Sequence changes in a minibinder against a NarL/FixJ family response regulator

The target is a NarL/FixJ family DNA-binding response regulator from Cyanophyceae.

Target sequence: MYKLAILDDDEHWCRIVQRFLKQQYAIATYKSVSSFLWELDELKQYDIFLVDFVLPTARYELNTGGMEIVTALKRRLPSSPLVILVTTFMSKNELEVHGKQMCPEADGFFAKDAGLELLAHQIKQLLTPGTTEDS

Starting binder sequence: SKRRKQLAIQKAYAAAVVAFKQVMEEHPGIPKKDIRLEISNISAVEDKDAGVATATADVKVNEFKFFVAVEQN

Structure prediction before any mutation:
Amino acid sequence: MYKLAILDDDEHWCRIVQRFLKQQYAIATYKSVSSFLWELDELKQYDIFLVDFVLPTARYELNTGGMEIVTALKRRLPSSPLVILVTTFMSKNELEVHGKQMCPEADGFFAKDAGLELLAHQIKQLLTPGTTEDS
Amino acid sequence: SKRRKQLAIQKAYAAAVVAFKQVMEEHPGIPKKDIRLEISNISAVEDKDAGVATATADVKVNEFKFFVAVEQN
């Protein structure tokens, strides 16, 4: 079973995702950047991360957002895990226009209002990208 | 390899997220699901003699408008 980590302070959204996906993935949630970065060795176990764009910063006023967290995950973990940036405040179309320029190291971008079935599909496609030809 | 202009553009997007955070902090009565971030007119120019790239964008967070300008060496 693939392991999924969610870094997001929106408890309601995290609970919805957990309920929808718990039969398919082992899921852990992290509500703050500080709790997340404290446990780097624990993070090695995860195959894919969902990282929110807008996160509470630590007490020292770093402009740390989800984009900087993607960079940290890609550079500091030897597994080079898959990372999806998620957001409530940009539409799917806006993410298609801006996502790659905004955060080129992310493997995907997801508008939270696009629905859980599309989220599950994107996660599956990234984890099992197979070149299966149906035709 | 990344160019100075591409890094400046990434900084402009980071500045847009800062503007979003400011609106959330200044208007705690607006539910997070009702706040929208729109970015337009993203542009970057490089001054090769100065070794600096500048990126600019128009940022709209609901009714609040910002202009962001950032530099990358």

All structures and effects on binding are computed, and none has been tested by experiment.

(1) The starting binder serves as the first template and receives Q6L and R36M. Its helix residue Q6 grazes target P104, while loop residue R36 lies against target F89 and forms a salt bridge with D113. The mutant ranks worse and cannot be placed reliably on the target. Losing the charge pair may contribute, although the two changes are not separated.

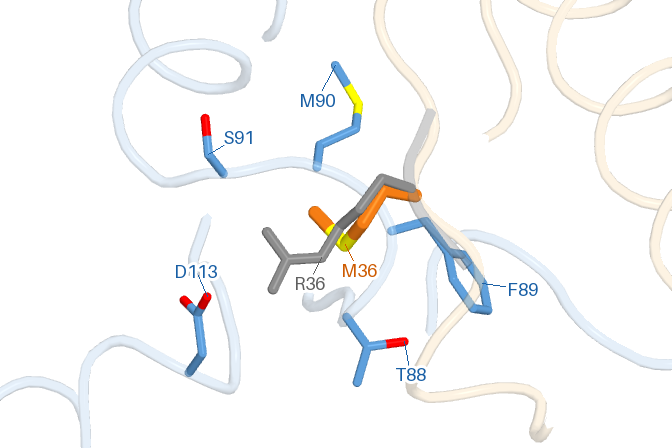
R36M near target T88, F89 and D113, with the old side chain in gray, the new one in orange and target residues in blue. Here and below, any dashes link polar atoms that lie close in one sampled model; the text counts only contacts that most of the models share.

(2) Q6S and Y13R both alter the binder helix. Q6 skims target P104, whereas Y13 rests against target H98, Q101 and M102 and hydrogen-bonds to H98 and Q101. Predicted affinity falls sharply. No dependable binding mode emerges, possibly because a flexible, charged arginine cannot reproduce tyrosine's combination of ring packing and hydrogen bonding.

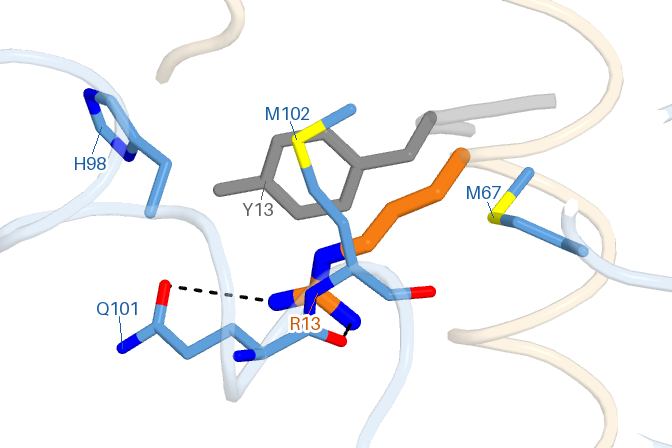
Y13R beside target M67, H98, Q101 and M102.

(3) I42V shortens a binder loop residue that brushes target Q101, and D49K reverses the charge of one with no persistent target contact. This mutant ranks better and becomes the template. V42 lightly touches target H98, and K49 remains unengaged. Binder K32 loses its salt bridge to target D52, and binder R36 and L37 lose packing against target F89, so the contacts do not explain the gain.

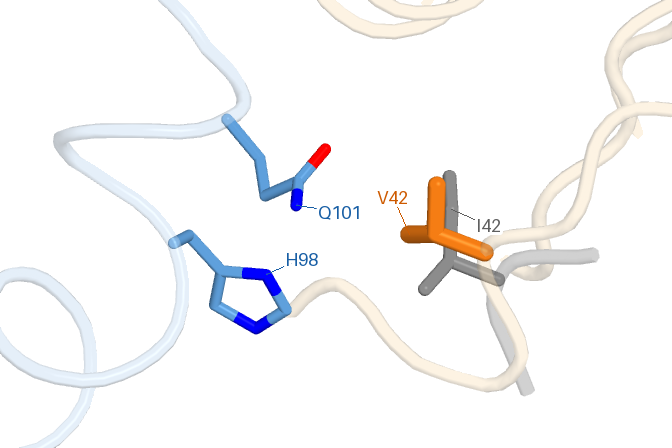
I42V with target H98 and Q101.

(4) R36L replaces an arginine that now hydrogen-bonds to the backbone of target T88. I39L alters a strand residue that meets target H98 through packing and a backbone hydrogen bond. The pair is predicted to impair binding severely. L36 trades its hydrogen bond for packing against target F89, while L39 keeps its contacts and adds a backbone bond to target E94. The lost T88 bond or the altered branching in the strand may outweigh these additions.

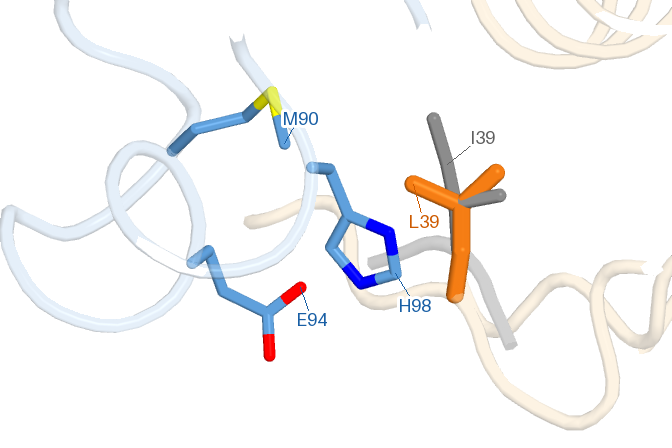
I39L alongside target M90, E94 and H98.

(5) I35E and R36K change adjacent loop residues, of which I35 grazes target F89 and R36 bonds to the target T88 backbone. The mutant is predicted to bind worse. K36 forms a salt bridge with target D113, but E35 has no lasting contact and binder L37 stops packing against target M90. The charge pair apparently fails to offset the losses.

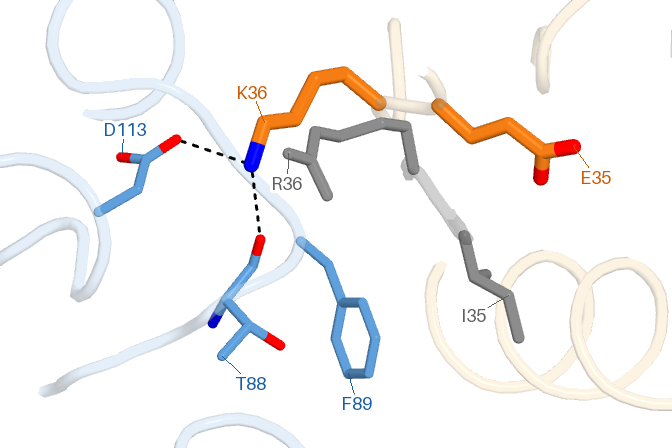
R36K and I35E near target T88, F89 and D113.

(6) In the helix, Q10R replaces a glutamine resting on target P104, and K11L a lysine with no regular partner on the target. Predicted affinity falls. R10 retains that packing and gains a hydrogen bond to target T71 and a salt bridge with E105, leaving the decline unexplained by the contacts.

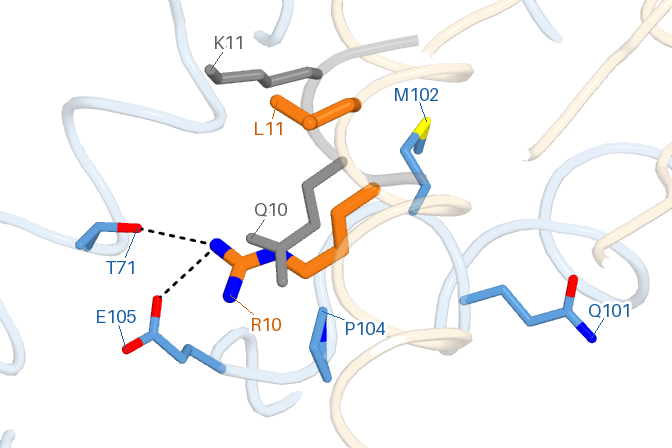
Q10R and K11L with target T71, P104 and E105.

(7) I9L in the helix is paired with S40K in the strand. The original residues only brush target Q101 and H98, respectively. The mutant ranks below the template. L9 keeps its light contact and K40 holds none, differences too small to establish a cause.

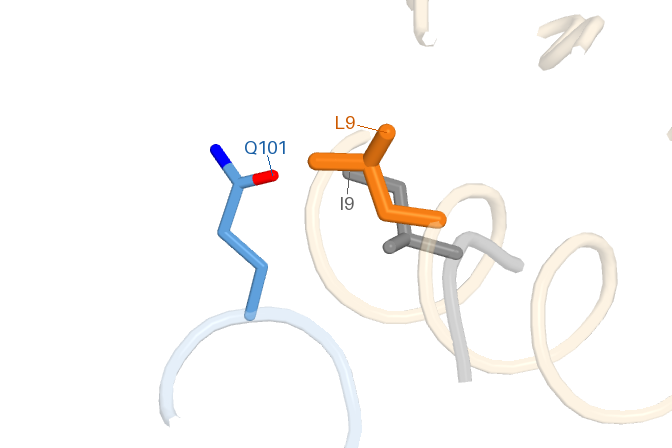
I9L next to target Q101.

(8) I9T and Q10R alter helix neighbors that respectively graze target Q101 and lie against target P104. Together they are predicted to impair binding. Both contacts persist, and R10 again pairs with target E105. Such a surface salt bridge may be worth little, and threonine's modest helix propensity could add a cost.

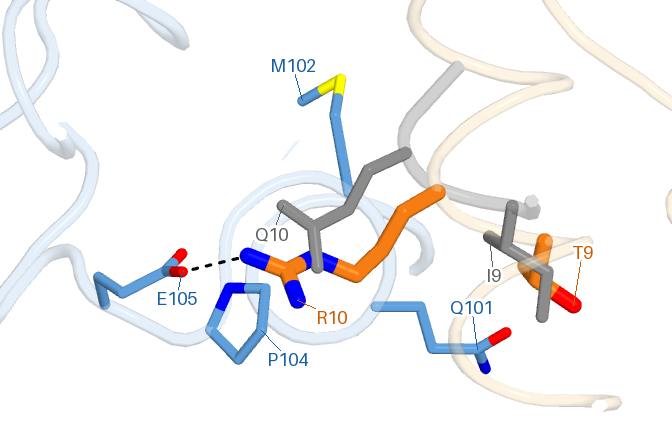
Q10R and I9T beside target Q101, P104 and E105.

(9) Q6K places a positive charge where glutamine skims target P104, and I39L replaces the isoleucine held against target H98. The mutant ranks far worse, and its position on the target is uncertain. Both mutants containing I39L fare very poorly, suggesting that this strand prefers β-branched isoleucine, though neither isolates the change.

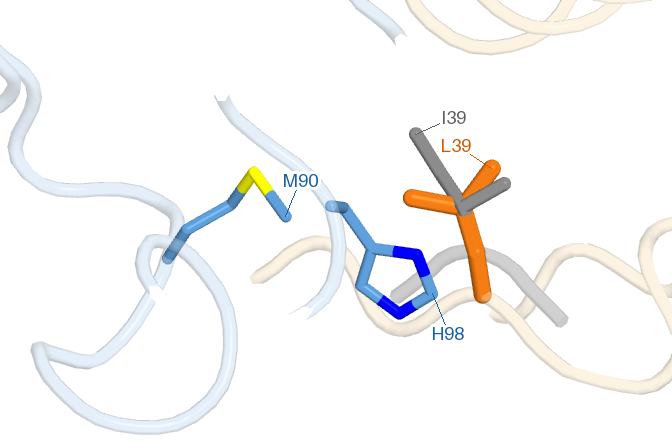
I39L with target M90 and H98.

(10) A14M enlarges a helix residue that just reaches target M67. K21V shortens another, which lies along target V54 and hydrogen-bonds to the L55 backbone. Predicted affinity falls steeply. M14 now packs against target M67, but V21 loses the hydrogen bond and most contact with target V54. Lysine's long chain and terminal amine probably matter more than the added packing.

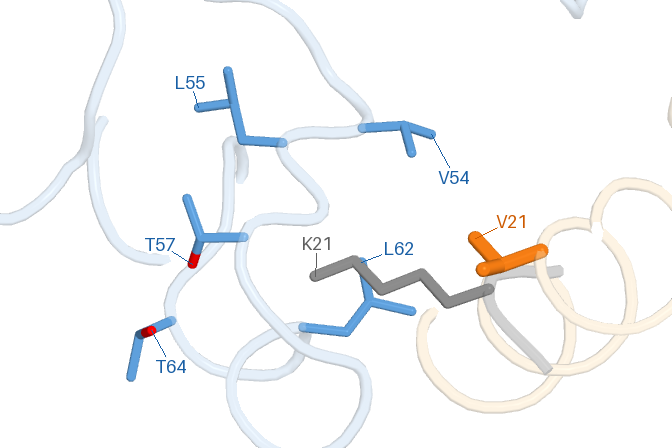
K21V near target V54, L55, T57 and T64.

(11) Q6S and I35E replace residues in marginal contact with target P104 and F89, respectively. The mutant is predicted to bind worse. S6 disengages, and E35 only skims target T88 and F89. Binder L37 regains packing with target F89, while binder V17 loses it with target F53. As in mutant 5, a carboxylate may be poorly suited to the nonpolar surroundings of F89.

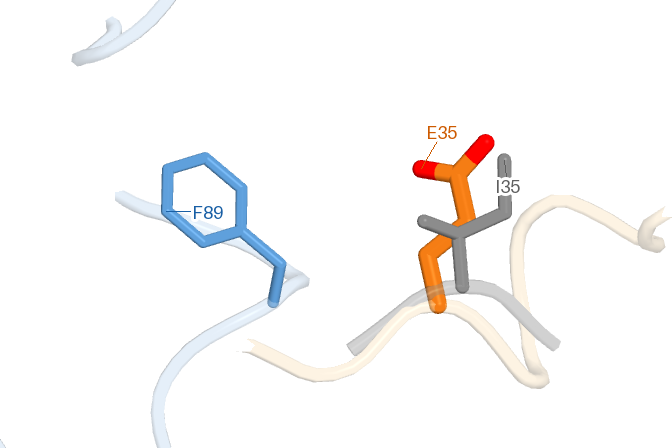
I35E beside target F89.

(12) Q6K and Q10P change two helix glutamines that meet target P104, Q6 lightly and Q10 more fully. The result ranks worse. K6 has no stable contact, while P10 preserves the packing. Proline lacks a backbone amide hydrogen and may destabilize the helix.

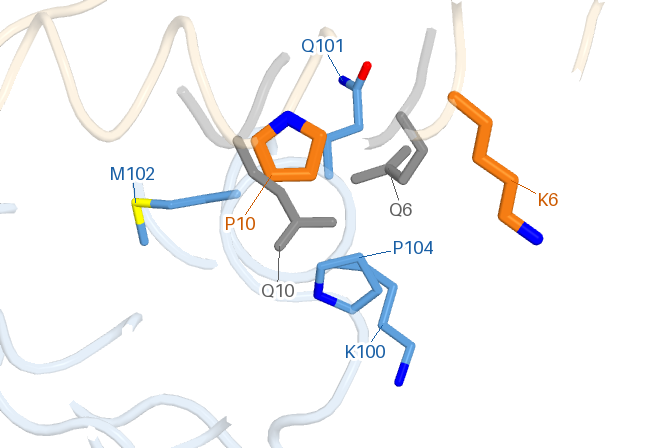
Q10P and Q6K with target K100, Q101, M102 and P104.

(13) Y13T removes the ring lying against target H98, Q101 and M102. K32Y replaces a loop lysine that pairs with target D9 and leans on F89. Binding is predicted to be much worse, and no reliable complex is obtained. Threonine is probably too short to fill the tyrosine site, and Y32 cannot form a salt bridge; either loss could dominate.

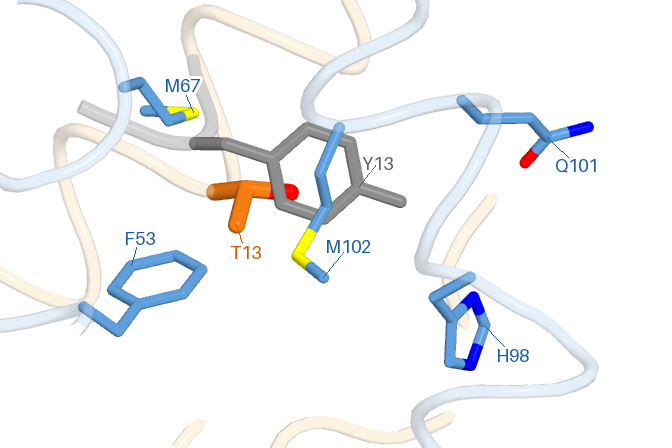
Y13T among target F53, M67, H98, Q101 and M102.

(14) V17A trims a helix residue packed against target F53, and K49E reverses a loop charge with no persistent target contact. Predicted affinity falls. The binder shifts, bringing A17 against target F53 and F89 and binder L37 against F89. Binder Q10 loses its packing with target P104, as do binder F20 and K21 with target V54. Valine's bulk may help hold the helix in position.

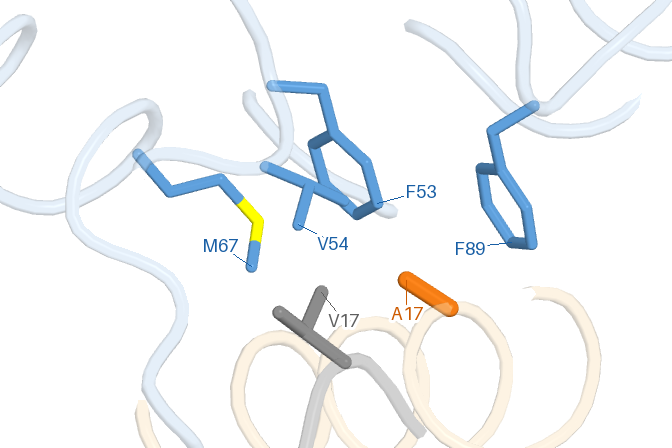
V17A near target F53, V54, M67 and F89.

(15) I9S and I35V reduce two isoleucines, one brushing target Q101 from the helix and the other target F89 from the loop. The mutant ranks worse. S9 loses its contact, and V35 touches target T88 and F89 only lightly. Reduced nonpolar surface or a less stable helix could be responsible.

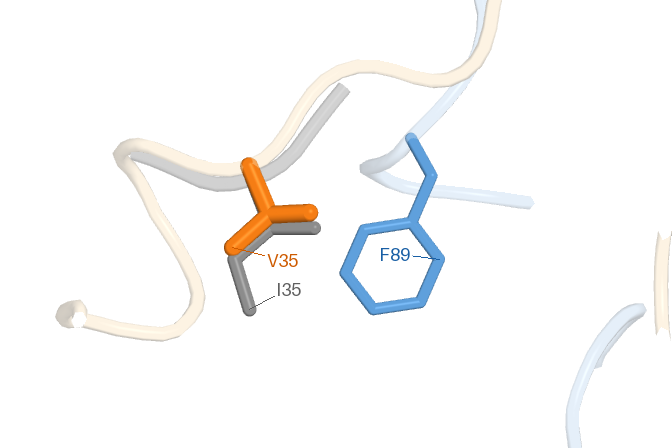
I35V next to target F89.

(16) Q10M replaces the glutamine against target P104, and K32V the lysine that engages target D9 and F89. Predicted affinity drops markedly, and the binding mode is unresolved. Together with mutant 13, this suggests a need for the lysine's charge and reach, although each mutant carries a second change.

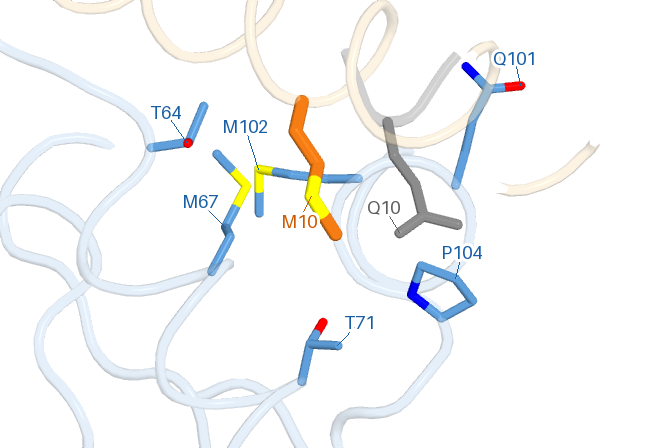
Q10M with target M67, T71, M102 and P104.

(17) K11A and F20L both lie in the helix, where K11 has no lasting target contact and F20 sits against target V54 and F89. Predicted affinity rises sharply, and the mutant becomes the template. A11 stays off the interface, L20 keeps both partners, and binder I35 now packs against target F89. The smaller leucine may allow a closer fit, and alanine may stabilize the helix, but their contributions cannot be separated.

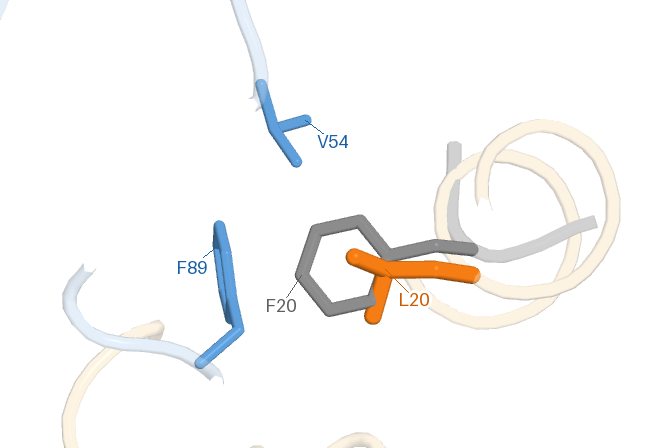
F20L beside target V54 and F89.

(18) L7E and Q10R add charges to the helix, where L7 has no consistent target contact and Q10 rests on target P104. The mutant ranks about level with the template, which is retained. E7 remains unengaged, and R10 lies against target M102 instead. One packing contact may simply substitute for another.

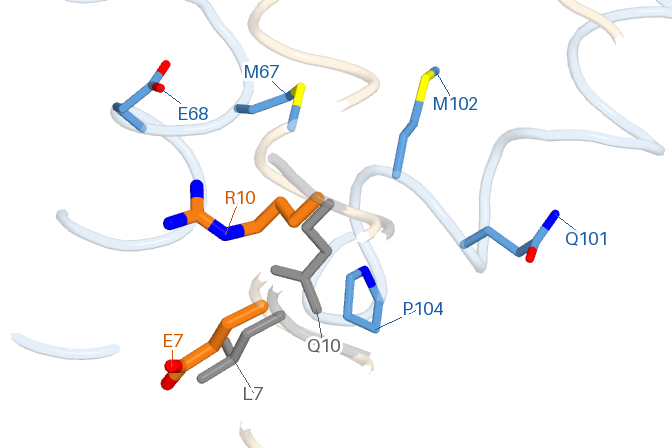
Q10R and L7E near target M67, E68, M102 and P104.

(19) M24L alters a helix residue lying against target F89, and I39K the strand residue that packs and hydrogen-bonds with target H98. The changes are predicted to impair binding greatly, and the mutant has no trustworthy placement. A strand preference for isoleucine would fit this result and both I39L mutants, though losing methionine's reach may also matter.

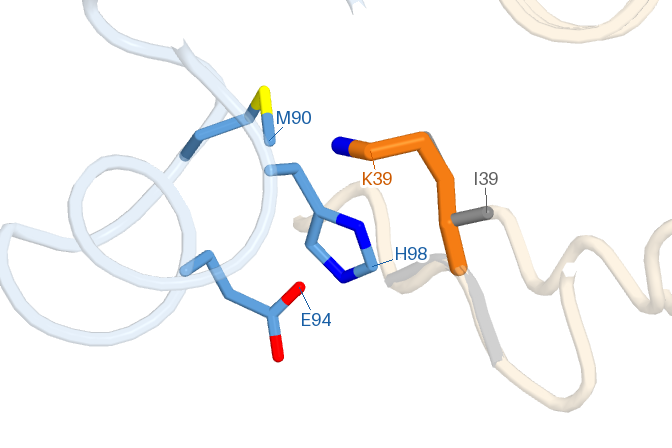
I39K, laid onto the template's pose, with target M90, E94 and H98.

Mutant 17 is the best design overall. It carries K11A, F20L, I42V and D49K, ranks far better than the starting binder and has a confidently modeled interface.

Final binder sequence: SKRRKQLAIQAAYAAAVVALKQVMEEHPGIPKKDIRLEISNVSAVEDKKAGVATATADVKVNEFKFFVAVEQN

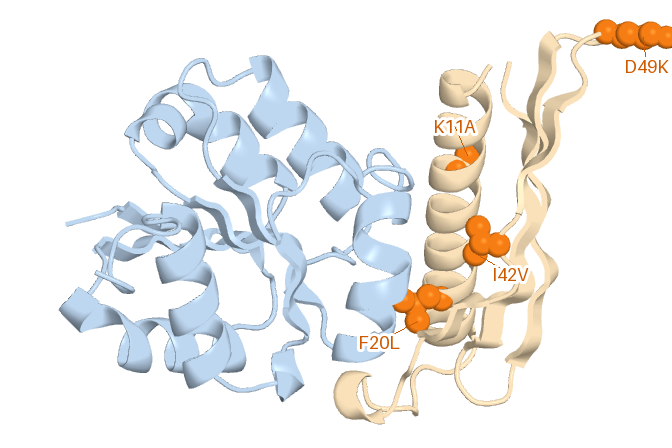
The final complex, with the target in pale blue, the binder in pale orange and side chains that differ from the start as orange spheres.

The predictions favor a binder that covers target F53, V54, F89 and M90 with aliphatic side chains, supplied by V17, L20, M24, I35 and L37. On the binder helix, they favor tyrosine at 13 against target H98, Q101 and M102, glutamine at 10 against target P104, and a long lysine at 21 reaching target V54 and the L55 backbone. In the binder loop, basic K32 pairs with target D9, and R36 donates a hydrogen bond to the target T88 backbone. The strand anchors through backbone hydrogen bonds from L37 to target F89 and from I39 to target H98, with isoleucine apparently preferred at 39.

Because all changes come in pairs, individual preferences remain inferences. The predictions disfavor replacing binder Y13, K21, K32, R36 or I39, shrinking V17, placing an acidic residue at 35 or introducing proline into the helix. Added salt bridges to target E105 or D113 bring no predicted gain in the mutants that form them.